User: The target is a DUF4440 domain-containing protein from Nocardioides, possibly just one domain of it: MCWTWPRRCEVTAVHERSILLRAYDDEQAEVERALERILSAARRKAVDELESLHAFGPKFTKYDDFEPLGRQDADTTKRLEREAITGVKAFVPDVEDVKIDVFGPVAVATFVMNYDVVTEEDERLSFRARSTMVFARDEGRWLIVHEHFSPFTSNG
The starting design is a 63-residue minibinder: MTKEEMLELAEDIKKSIRKTFRKSKELLVEAGLDTPDGHEMVDRAVASKMWAVKQAVKAIEAL

Computed backbone of the complex, before any changes:
């Protein structure tokens, strides 16, 4: 009989195992490493590696802190992120105030992103964005499924 | 206007944006607004203007 005994499948007590309250310490560490890898790939301008850290499929969405400001799908985000990174001499992100919360197969990371850009004309630009990344676990990997960036400072 | 003339105009506009950017930075310092917030506002404004010019250039090159 390939139908397993329900006892093993039904061990979860709802209140004690609520995904809203349950600790996910191992998964949190995994998501922390995923965020670190994303930042490292961006700093190294490793565009193919950065791309691979997203779940670029029909459920992916992004709102950026810079034009275009409309909701992006996977194809748009892939193209724009590659253009942004390859179009500058340096792209240097750094994060602070990081909080990662895991809800079973989904995680929400919130943080402030400071990023410096050096243009091809050697001009240094600096930005701050309130940031949210949503990760989903798929086949043992935590992949970005949604990004939202909001500037701290209004452009007018 | 020819494609080449349009691209030359775009280049002139970029130069003007960069000149204004530098003058805006000087003004922040002179006004005592040489703060991270003040600099970021100028940086976002110039990045937005440059992005608009790049979109126009992409459209012109496709002609």
Where do they meet?

Model: The binder's second helix lies against target strand residues L125 to R128 and loop residues D65 to P68, while its first helix reaches the target's E121, E123 and L125. Residues we discuss up to 63 are the binder's; higher numbers are the target's. All structures and binding effects here are computed, not measured, and could be mistaken.

User: Is F21→N together with D43→M deleterious to binding?

Model: Yes, severely so in the prediction. F21, in helix 1, rests against the target's E123 and L125; D43, in helix 2, touches L125 and F127 and hydrogen-bonds to the S126 backbone. The variant cannot be placed reliably, and this pair alone cannot show which substitution is responsible.

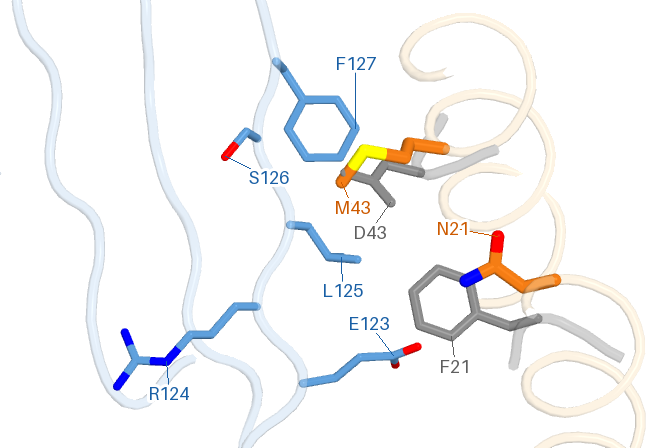
F21→N and D43→M near target residues E123 to F127, with old side chains gray, new ones orange and target residues blue. Throughout, dashed lines are the polar contacts of just the one model drawn; the text counts only contacts that most of the models share.

User: Would D43→M alone compromise the binder's hold?

Model: Yes, the predicted hold is far weaker, again with no dependable binding mode. Methionine cannot reproduce aspartate's hydrogen bond to the target backbone, which may explain why this substitution is damaging by itself.

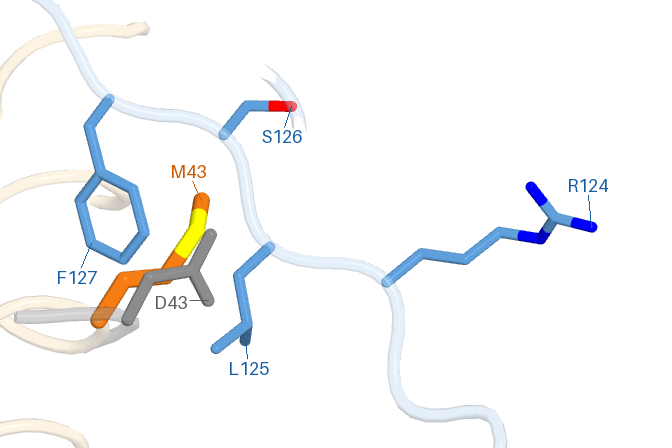
D43→M beside target residues R124 to F127.

User: Tell me whether the D43→V variant gains or loses affinity.

Model: It loses much of its predicted affinity, and its placement is uncertain. Valine is nearer aspartate in size but also nonpolar, suggesting that the S126 backbone needs a polar partner.

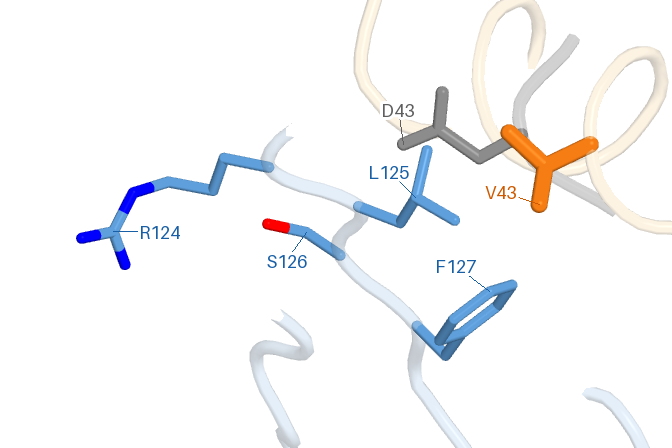
D43→V with target residues L125, S126 and F127.

User: Would the binder bind better or worse after E40→D?

Model: Worse, according to the prediction. E40, in helix 2, lies against the target's F127 and R128 and hydrogen-bonds to the R128 backbone. Aspartate keeps that bond and adds one to T153, but stops packing against R128, perhaps because it is a carbon shorter.

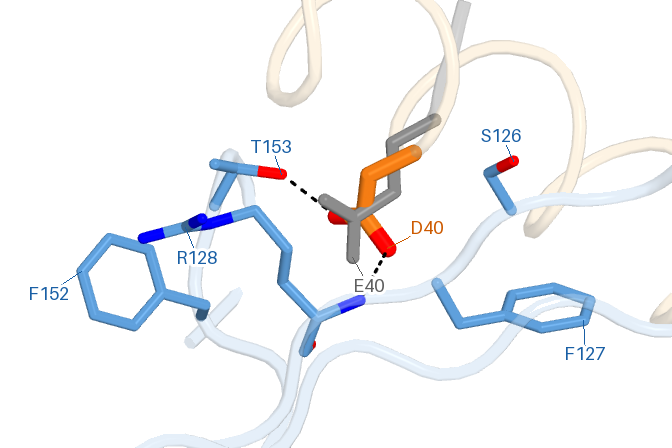
E40→D near target residues F127, R128 and T153.

User: Evaluate E40→Q against the starting design.

Model: It is predicted to outperform it, and becomes the current lead. Glutamine keeps glutamate's reach and contacts, and its amide, which can donate hydrogen bonds as well as accept them, adds one to the target's F152 backbone. The binder's D37 also engages T153 and the S154 backbone.

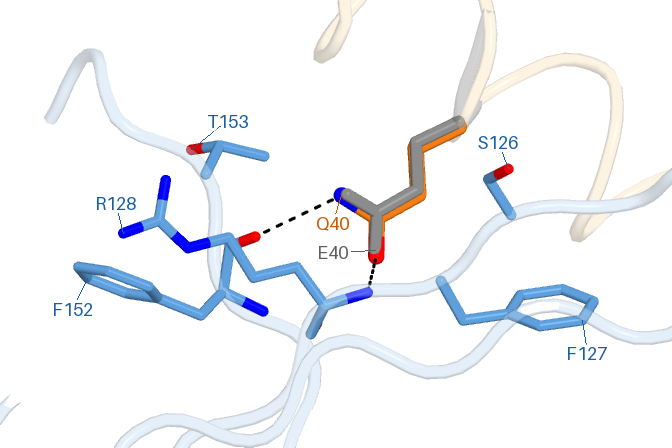
E40→Q among target residues F127, R128 and F152.

User: Is R18→K deleterious to the current lead?

Model: Yes, predicted binding weakens. R18, in helix 1, touches both E121 and E123 on the target. Lysine forms a salt bridge with E121 but leaves E123, so a new charge pair does not guarantee a gain.

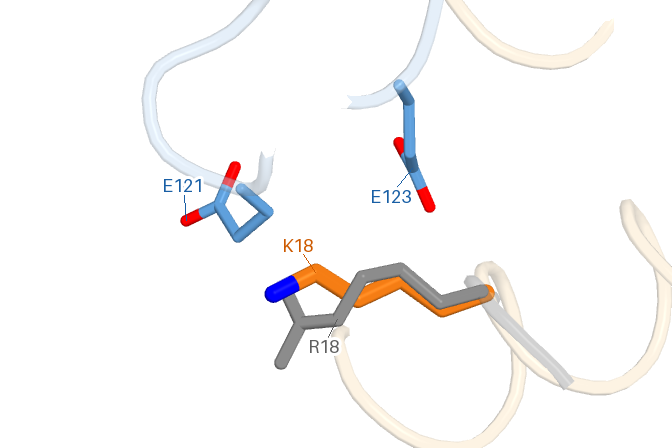
R18→K facing target residues E121 and E123.

User: Would Q40→K compromise the hold?

Model: Yes, the modelled hold is much weaker, with no trustworthy placement. Lysine lacks the amide that bonds to the target's R128 and F152 backbones, and its positive charge may be unwelcome near R128.

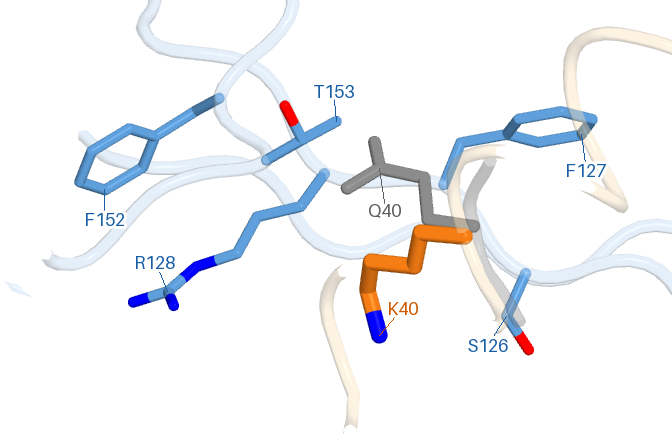
Q40→K beside target residues F127, R128 and F152.

User: Does Q40→N gain or lose affinity?

Model: It loses predicted affinity by a wide margin. Asparagine keeps glutamine's contacts, yet elsewhere the binder's V46 leaves L125, W51 leaves P68, and K58 loses its salt bridge with E83. The shorter side chain may shift the helix to reach the same partners.

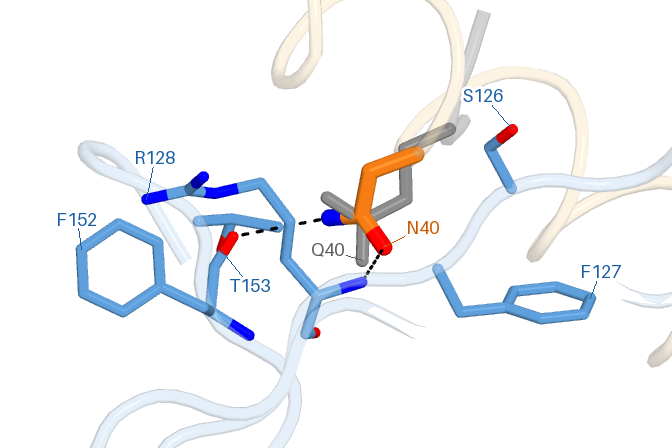
Q40→N with target residues F127, R128 and F152.

User: Would binding be better or worse after F21→V?

Model: Far worse, in the prediction. The phenylalanine ring covers the target's E123 and L125, whereas valine makes no lasting contact, and the binder's V46 also loses L125. This patch seems to need a large side chain.

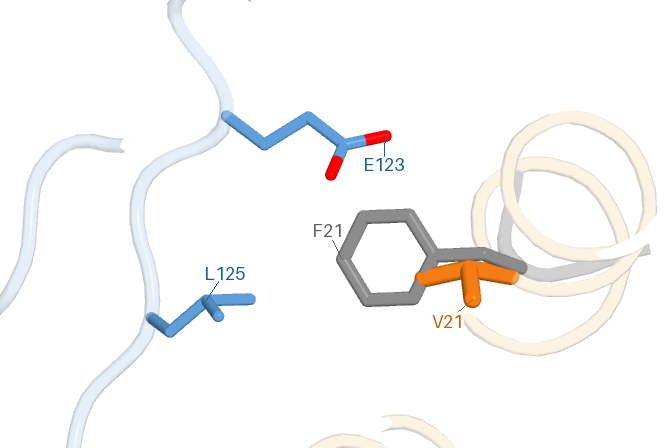
F21→V opposite target residues E123 and L125.

User: How does S48→T compare with the current lead?

Model: It probably matches it, so serine stays. In this lead, S48 on helix 2 only grazes the target's F66 and E67, and threonine just brushes F66. So light a contact plausibly leaves little to gain or lose.

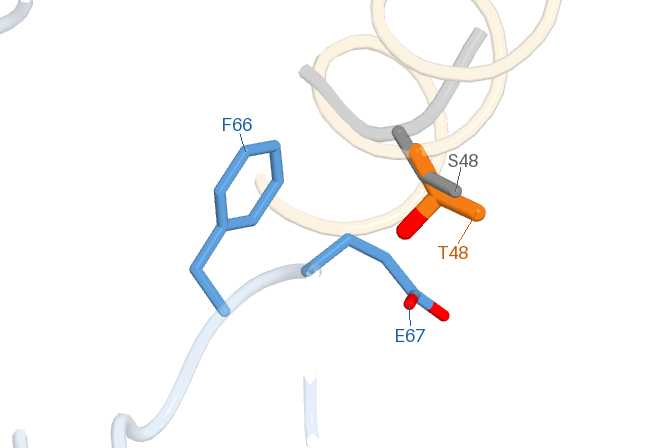
S48→T near target residues F66 and E67.

User: Is R18→Q with V46→F deleterious?

Model: No, the pair is predicted to be advantageous, and both join the current lead. Q18 keeps only the target's E121, while F46, in helix 2, extends valine's L125 contact to E123. The binder's A47 loses F66 and W51 loses P68, though R44 gains F66. The larger ring may cover the strand better, but neither substitution can be credited separately.

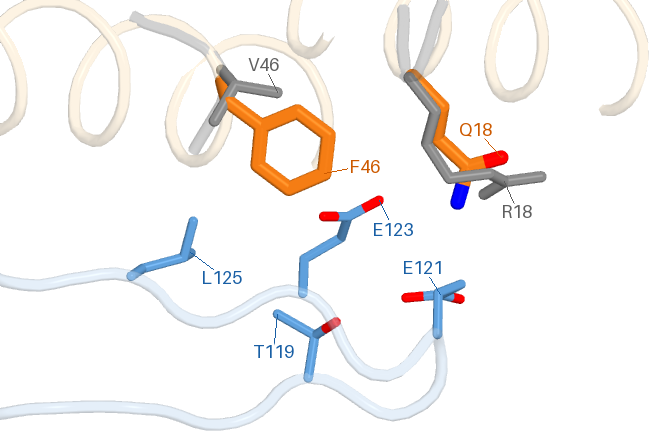
R18→Q and V46→F with target residues E121, E123 and L125.

User: Would W51→Y compromise the hold?

Model: Unlikely; the predicted hold stays about the same, and tryptophan remains. Either ring rests against the target's E67 from helix 2, so tryptophan's extra bulk appears unnecessary.

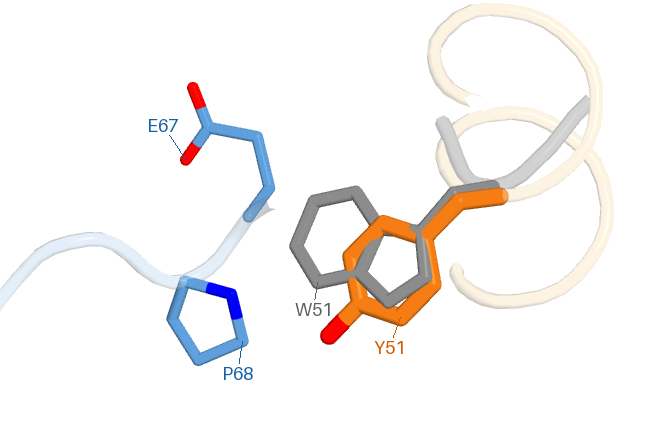
W51→Y beside target residues E67 and P68.

User: Tell me whether D37→W with F46→Y gains or loses affinity.

Model: Neither; predicted affinity is essentially unchanged, and neither is kept. D37, in helix 2, touches the target's T153 and hydrogen-bonds to S154. Tryptophan instead bonds to the T153 backbone and lies against T153 and N155. Y46 covers E123 and L125 as phenylalanine does. Both may be tolerated, or their effects may cancel.

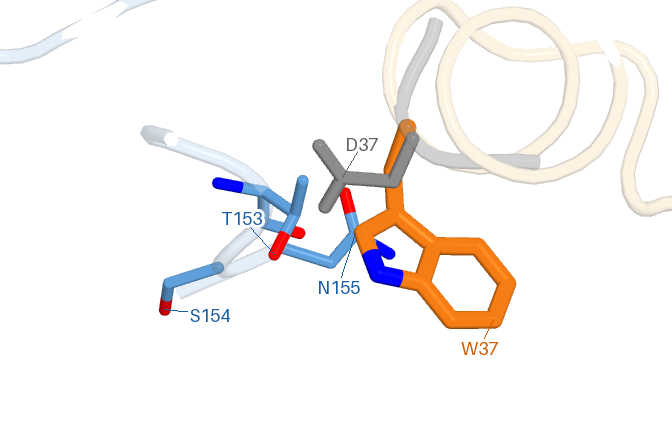
D37→W along target residues T153, S154 and N155.

User: Would the binder do better or worse after R44→M?

Model: Its predicted binding is worse. From helix 2, R44 forms a salt bridge with the target's D65, hydrogen-bonds to the D65 and R128 backbones, and touches F66, F127 and P151. Methionine keeps only F66 and F127, and the binder's Q40 loses its F152 bond. Small gains elsewhere apparently cannot replace that polar network.

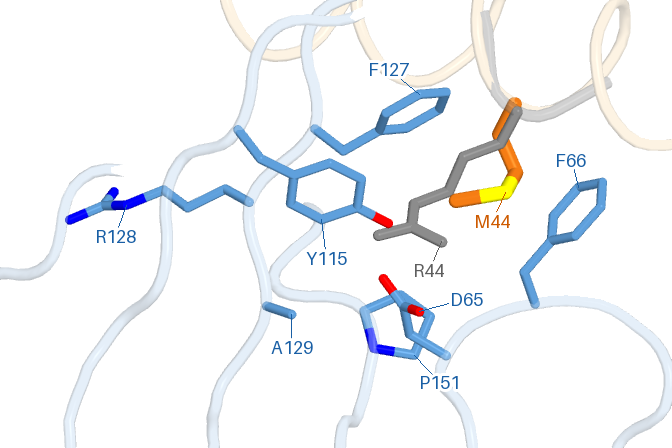
R44→M among target residues D65, F66, F127, R128 and P151.

User: Evaluate R22→Y against the current lead.

Model: It is predicted to bind better, and becomes the current lead. R22, in helix 1, forms a salt bridge with the target's E123; tyrosine lies against that residue instead. Meanwhile the binder's K14 pairs with E121, Q18 hydrogen-bonds to E123, and A47 regains F66. These gains plausibly outweigh the lost charge pair.

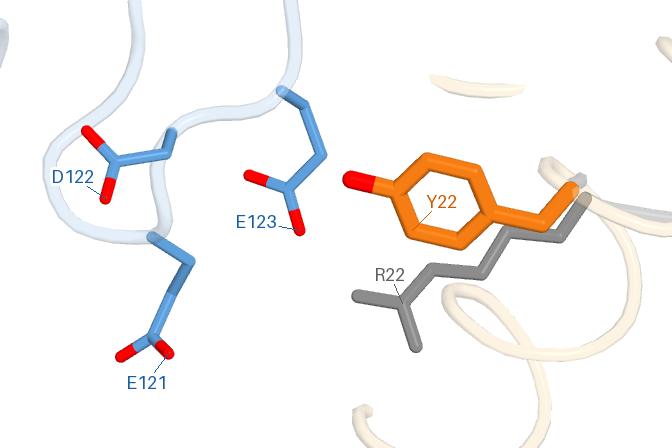
R22→Y near target residues E121 to E123.

User: Is D37→N deleterious?

Model: No, it is predicted to be neutral, so aspartate stays. Asparagine keeps the contacts with the target's T153 and S154 backbone and trades another S154 hydrogen bond for one to N155, while the binder's S48 loses its bond to E67. Charge seems dispensable at 37.

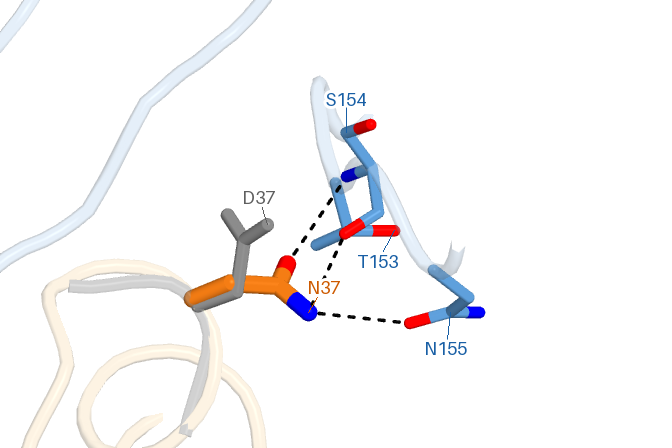
D37→N with target residues T153, S154 and N155.

User: Would D43→E with R44→K compromise the hold?

Model: Yes, the predicted hold weakens greatly, although both charges are conserved. E43 retains aspartate's contacts. K44 keeps the target's D65 and F127 but loses P151 and the R128 backbone bond. The binder's K14 also loses its E121 salt bridge, and Q40 stops packing against R128. Lysine's fewer hydrogen-bond donors or glutamate's extra length could be responsible; the pair cannot separate them.

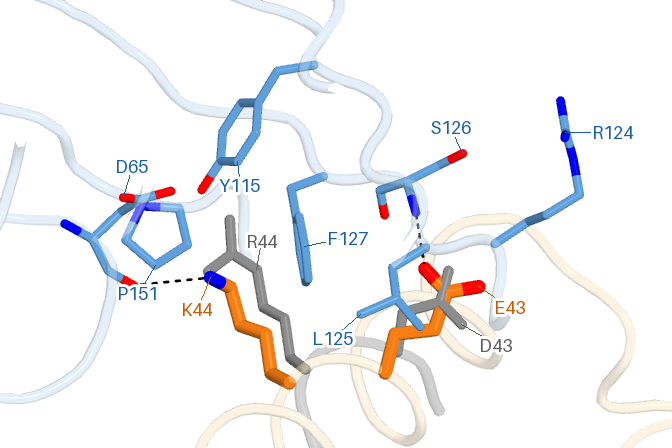
D43→E and R44→K with target residues D65, L125, S126, F127 and P151.

User: Which design is best overall, and what does this target want?

Model: The best carries R18→Q, R22→Y, E40→Q and V46→F: MTKEEMLELAEDIKKSIQKTFYKSKELLVEAGLDTPDGHQMVDRAFASKMWAVKQAVKAIEAL

It is predicted to bind far better than the starting design, with a confidently modelled interface.

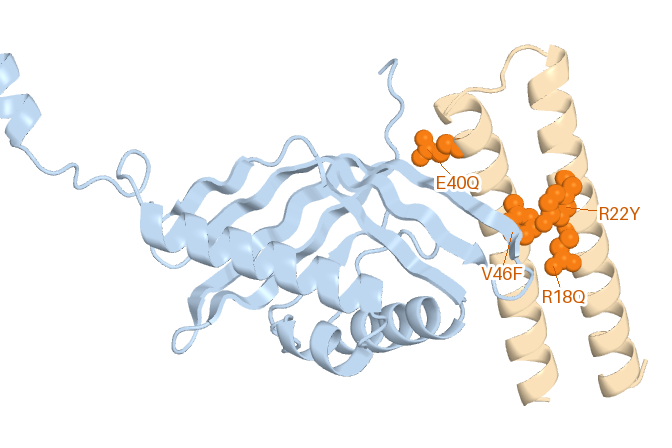
The final complex, with the target pale blue, the binder pale orange and side chains that differ from the start as orange spheres.

The predictions favor a polar center on helix 2 that hydrogen-bonds to the target's backbone: D43 for S126, Q40 for R128 and F152, and R44 for D65 and R128, with its salt bridge to D65. Beside it, they favor aromatic cover over the target's E123 and L125, from F21, Y22 and F46, although F46's benefit appears only together with Q18. Binder positions 37, 48 and 51 seem more forgiving, at least of the replacements tried.

They disfavor nonpolar replacements at 43 or 44, shorter or positively charged side chains at 40, valine at 21, lysine at 18, and D43→E combined with R44→K. Even beside the target's acidic residues, reach and hydrogen-bond geometry appear to matter more than simply matching charges.